The target was a Bacillota phosphoenolpyruvate-dependent sugar phosphotransferase system protein, EIIA 2: MVMKVYFTEANPETDVDAIYAAGNVLKEHQCVDERFIHACLKRETKYPTGLALGGGKAIAMPHGGADFVQQDSVSVLRTKAPIAFGRMEDATQTVPVQLVFNLAISSGKNHLVMLRRLMQLFQDENFLNECMTLCPEKAAVYVGKCLEEAQDD

The starting design was a 63-residue minibinder: DELREYLESLEEILRILSSNSSEAREYFGDIAKEAREIYELYEKSGGDSEKAVEKLEKFIEKI

Binder helix 1 lay against hydrophobic target residues L112, L115 and M119, bordered by positively charged K109 and R116. Helix 2 met target M88 and E89, and the binder's C-terminus reached target R43, Y47 and H63. Every structure and binding outcome here was computed, not measured.

## Mutant 1

E2M removed a salt bridge to target K109. I16L and L17V altered side chains that shared target M119, with L17 also touching target L51 and M88. The mutant came out far behind the start in the prediction. It had no reliable pose to reveal why.

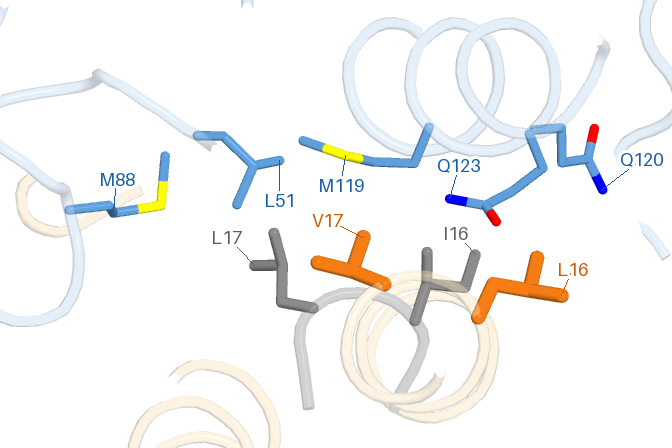
I16L and L17V (old side chains gray, new orange) with target L51, M88, M119, Q120 and Q123 (blue). Each close-up shows one of several predicted models, with close polar atoms joined by dashes; a bond that most other predictions lack is treated as absent in the text.

## Mutant 2

E2V replaced the same salt-bridging glutamate, while S9D and N20I changed residues that grazed target R116 and L51/A52, respectively. The prediction put this ahead, making it the running best. V2 packed against target K109, and D9 touched target L112 and V113 and took over binder E12's salt bridge to target R116. That new pairing may have helped, though it was not tested alone.

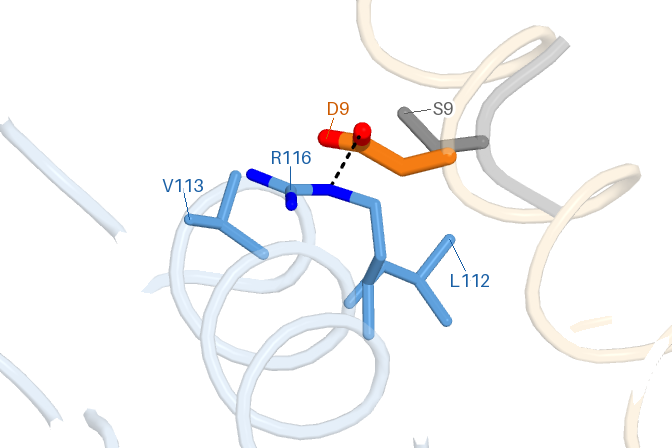
S9D with target L112, V113 and R116.

## Mutant 3

E61Q neutralized a residue that only brushed target Y47. It finished about level in the prediction and was not kept. Q61 made a backbone hydrogen bond to target R43, and the lost charge seemed to matter little.

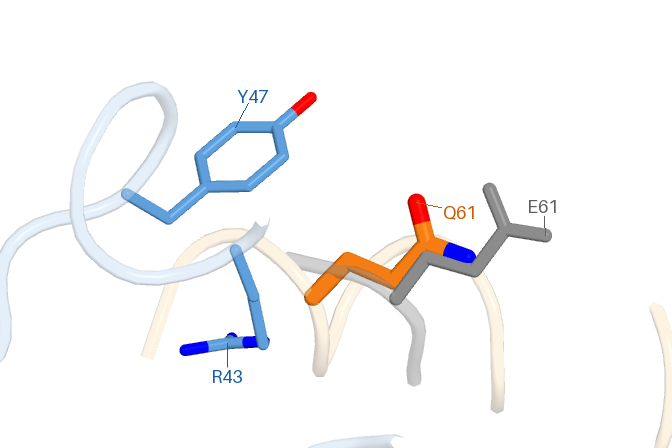
E61Q with target R43 and Y47, the old binder overlaid on the new pose.

## Mutant 4

A24V enlarged a residue against target E89, K33R changed one without steady contact, and I60A trimmed one grazing target R43. The set came out ahead in the prediction and was carried forward. The edited residues found no new partners, but binder E12 and E61 gained hydrogen bonds to target Q120 and Y47, suggesting an indirect adjustment of fit.

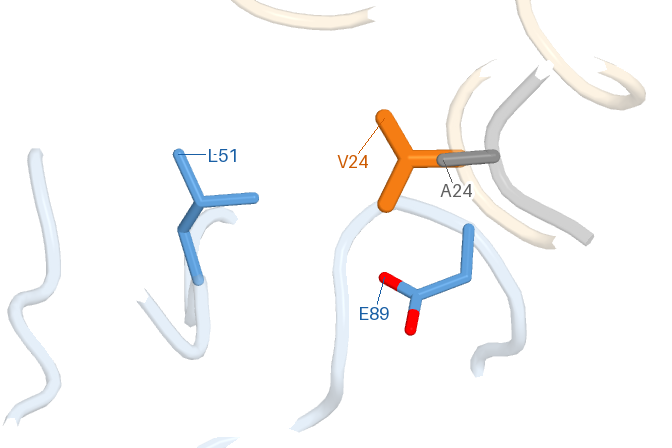
A24V with target L51 and E89.

## Mutant 5

D9E lengthened the acid paired with target R116, L10F enlarged a residue on target L112, and Y27N removed a ring from beside target E89. This fell far behind the running best in the prediction. Its placement was uncertain, so crowding near target L112 was only a guess.

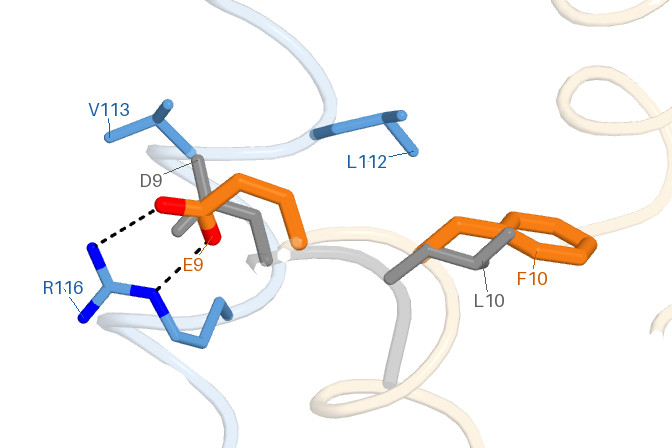
D9E and L10F with target L112, V113 and R116.

## Mutant 6

Y6Q replaced a ring on target K109 and L112, I20W a residue on target L51, and E61M one hydrogen-bonded to target Y47. The mutant came out behind in the prediction. W20 spread onto target L53, M119, F122 and Q123, but polar links to target Y47, K109 and Q120 disappeared, perhaps outweighing the added packing.

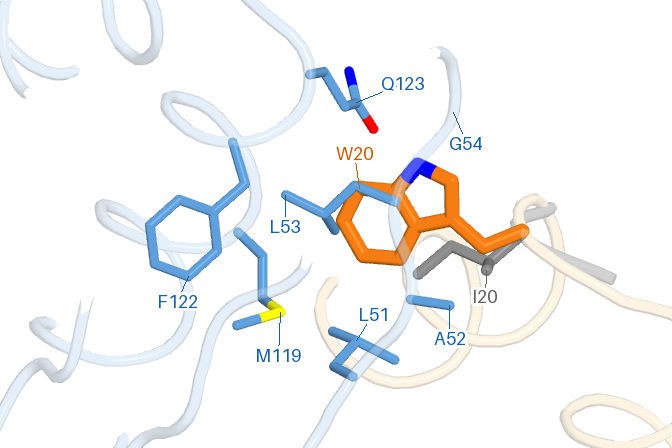
I20W with target residues including L51, L53, M119, F122 and Q123.

## Mutant 7

Y6I changed the same ring, E23N a residue skimming target E89, and I63L the terminal residue touching target L115 and H63. The prediction placed this behind. I6 missed target L112, L63 lacked the backbone hydrogen bond to target H63, and binder E61 left target Y47. Any of these losses could have contributed.

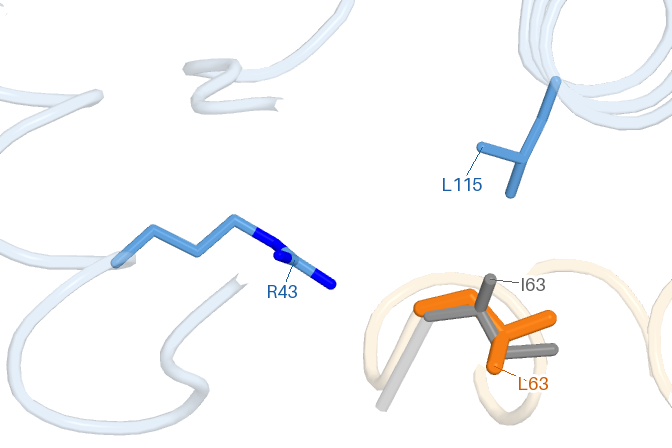
I63L with target R43 and L115.

## Mutant 8

L17M altered a contact with target L51 and M119, F28L one with target M88, and I63L one with target L115 and H63. Together they landed far behind in the prediction. M17 traded target L51 for M88, L28 made no steady contact, and the bond to target H63 again vanished. Leucine may have been too small to replace binder F28.

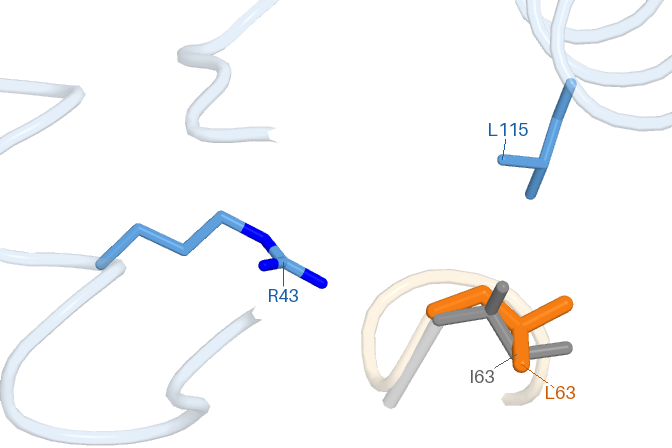
I63L beside target R43 and L115.

## Mutant 9

D9Y replaced the salt-bridge partner of target R116, L17I reshaped a residue on target L51 and M119, and V24Y enlarged one on target E89. The result was far behind in the prediction. Y24 hydrogen-bonded to target A52 and E89, but I17 and I20 lost target L51. Y9 still packed against target R116, but its lack of charge was plausibly costly.

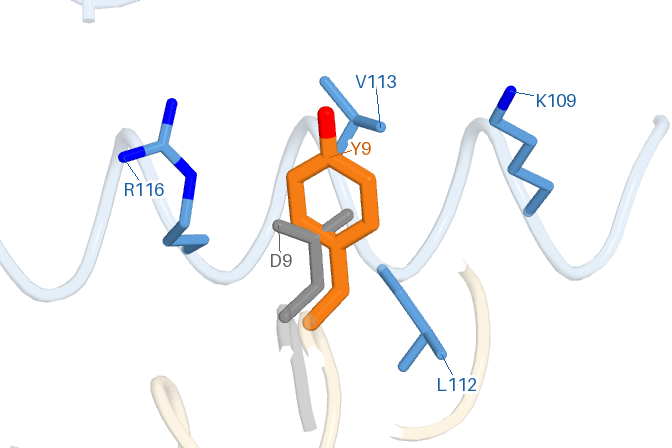
D9Y with target K109, L112, V113 and R116.

## Mutant 10

D9E extended the acid at target R116, while K62N and I63V shortened residues on target Y47 and L115. This mutant came out far behind in the prediction, without a dependable pose. Both E9 mutants had now behaved this way, hinting that the acid's length mattered, though each carried other edits.

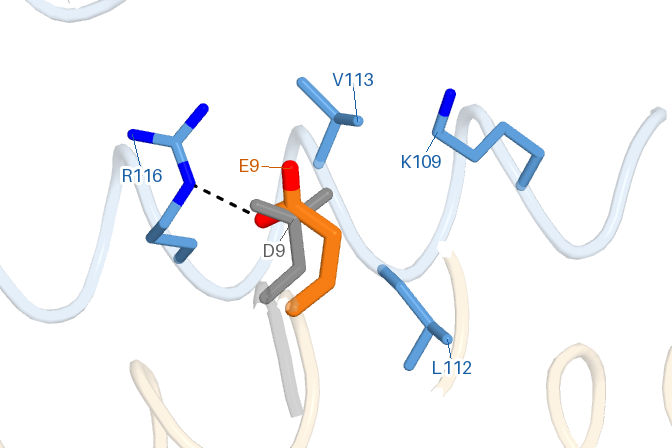
D9E with target K109, L112, V113 and R116.

## Mutant 11

L17H and I20R made two residues on target L51 polar, and E61M removed an acid touching target Y47. The prediction left this far behind and could not place it reliably. Polar groups probably suited that hydrophobic patch poorly.

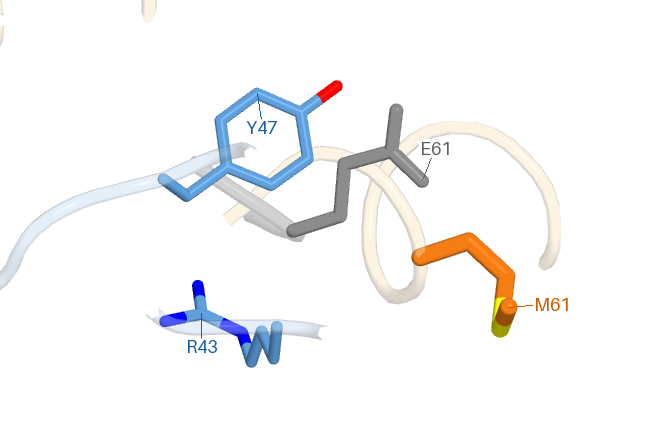
E61M with target R43 and Y47, the mutant overlaid on the earlier pose.

## Mutant 12

Y6D, D9L and L10F all changed residues resting on target L112, with D9 also paired to target R116. They came out behind in the prediction. D6 lost target K109, L9 packed but could form no salt bridge, and F10 had no steady contact. Extra hydrophobic bulk apparently did not compensate.

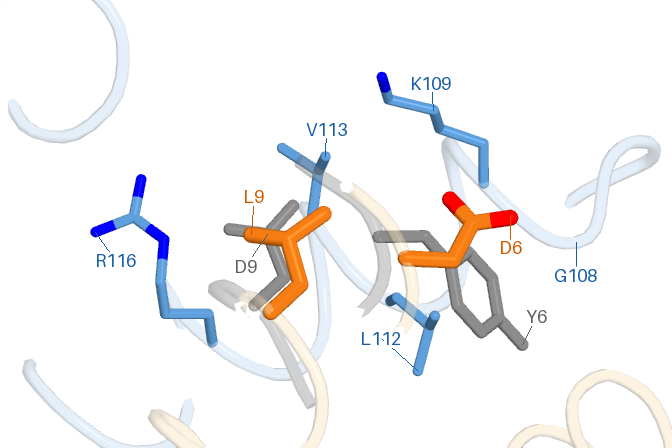
D9L and Y6D with target G108, K109, L112, V113 and R116.

## Mutant 13

Y6M replaced the ring on target K109 and L112, while V24G and Y27F trimmed residues against target E89. This moved ahead in the prediction and replaced mutant 4 as the running best. M6 and F27 kept their partners, and binder I13 and I20 reached target M119 and L53. Binder S21 gained a hydrogen bond to target E89, possibly because glycine made room.

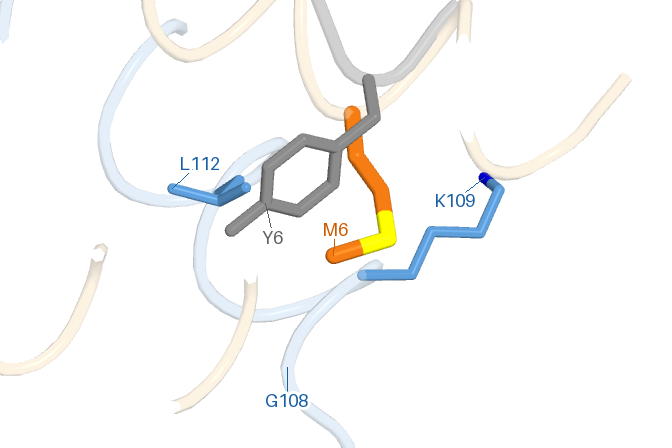
Y6M with target G108, K109 and L112.

## Mutant 14

I38A shrank a helix 2 residue with no steady target contact. It came out ahead in the prediction and was kept. A38 made no steady contact either, so the interface offered no explanation.

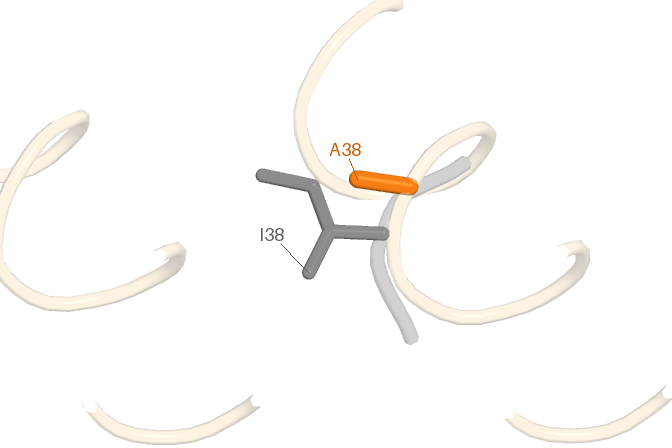
I38A, with no target residue near enough to draw.

## Mutant 15

G47I added a side chain to a binder loop away from the target. The prediction was about even, and the running best stood. I47 found no target partner, consistent with a tolerant position.

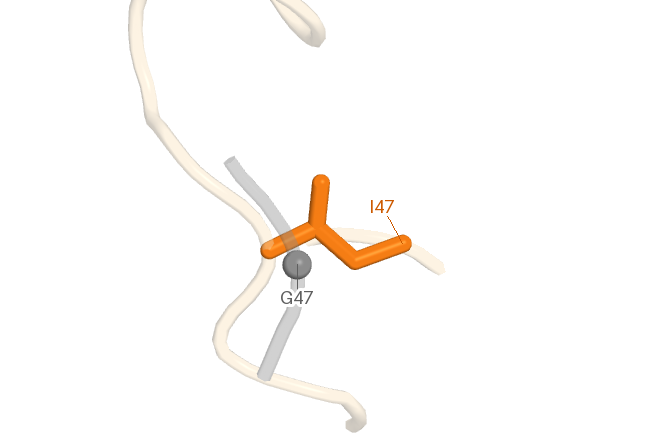
G47I, with no target residue near enough to draw.

## Mutant 16

I13M changed a residue nestled among target L112, L115 and R116. S19N altered one grazing target Q123, and E61M one now salt-bridged to target R43. The mutant dropped far behind in the prediction. M13 touched target M119 but lost L112, and M61 gave up the salt bridge and target Y47. Either change could have been responsible.

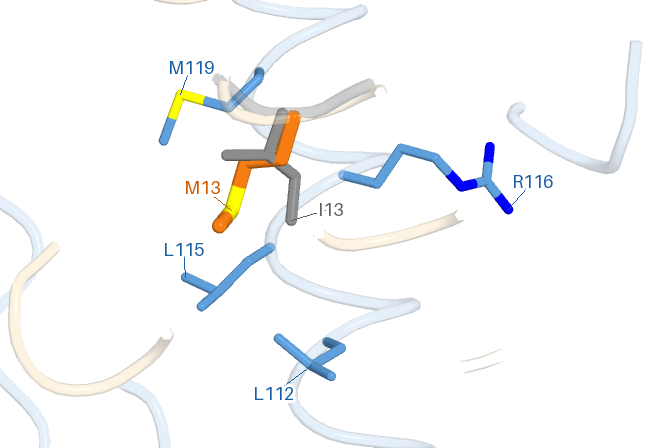
I13M with target L112, L115, R116 and M119.

## Mutant 17

L17M altered the residue on target L51, M88 and M119, alongside E26R and K55R at positions without steady contact. The prediction put this ahead, and all three edits were kept. M17 held target M88 and M119, and binder F27 gained target M88, though other contacts lapsed and the cause stayed unclear. This suggested that mutant 8 had suffered from its other edits or its background rather than from methionine itself.

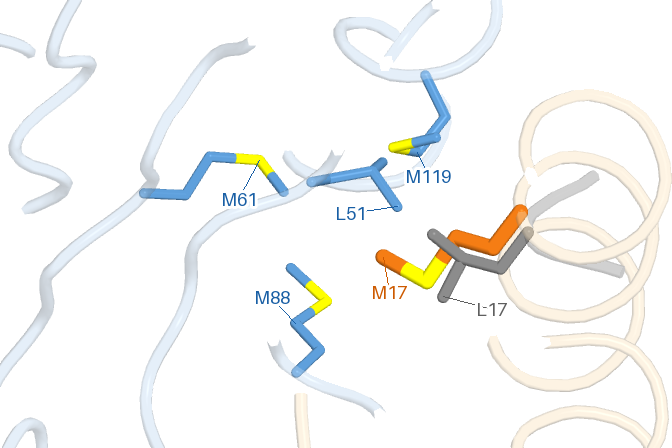
L17M with target L51, M61, M88 and M119.

## Mutant 18

E12T changed a residue lying against target R116, while G29S and V53A changed residues without steady contact. The mutant finished behind in the prediction. T12 still touched target R116, but binder S21 lost its hydrogen bond to target E89. That loss, or less negative charge near the arginine, may have mattered.

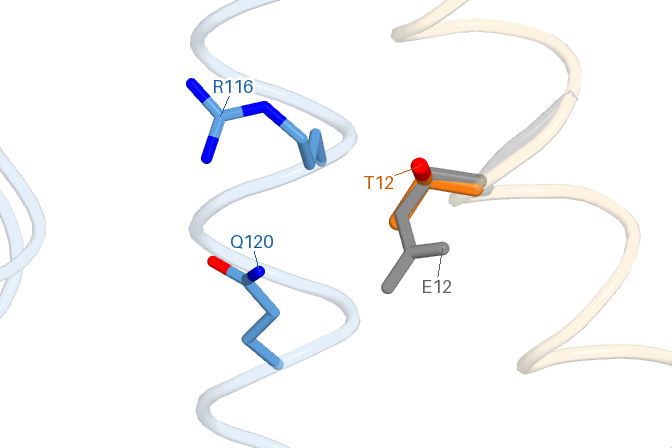
E12T with target R116 and Q120.

## The final design

Mutant 17 was the overall best, far ahead of the start in the prediction and with a confidently modelled interface: DVLREMLEDLEEILRIMSSISSEGRRFFGDIAREAREAYELYEKSGGDSEKAVERLEKFAEKI

It carried E2V, Y6M, S9D, L17M, N20I, A24G, E26R, Y27F, K33R, I38A, K55R and I60A.

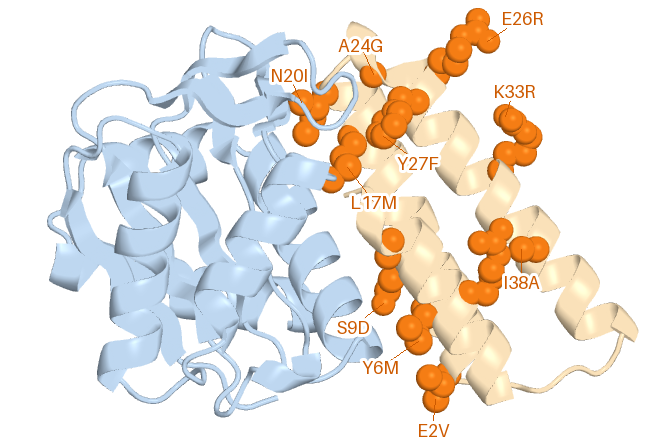
The final complex, target pale blue and binder pale orange, with side chains changed from the start as orange spheres.

## What the predictions favored

Most edits came in groups, so these preferences were inferred. Along binder helix 1, the predictions favored a hydrophobic stripe: V2 and M6 at target K109, M6 and I13 on target L112, I16 and M17 on target M119, and I20 on target L53. Acids bordered it, with binder E5 paired to target K109, and the short D9 and nearby E12 meeting target R116.

Elsewhere, they favored aromatic binder F27 and F28 on target M88, polar S21 and E23 bonding to target E89 and R87, and K62 and I63 on target Y47 and L115. Alanine at binder position 38 helped from outside the interface.

The predictions argued against combinations that replaced binder D9, I13, F28 or I63, or included L10F or E61M. They also disfavored those with beta-branched or polar residues at binder positions 6 or 17, or tryptophan or arginine at position 20.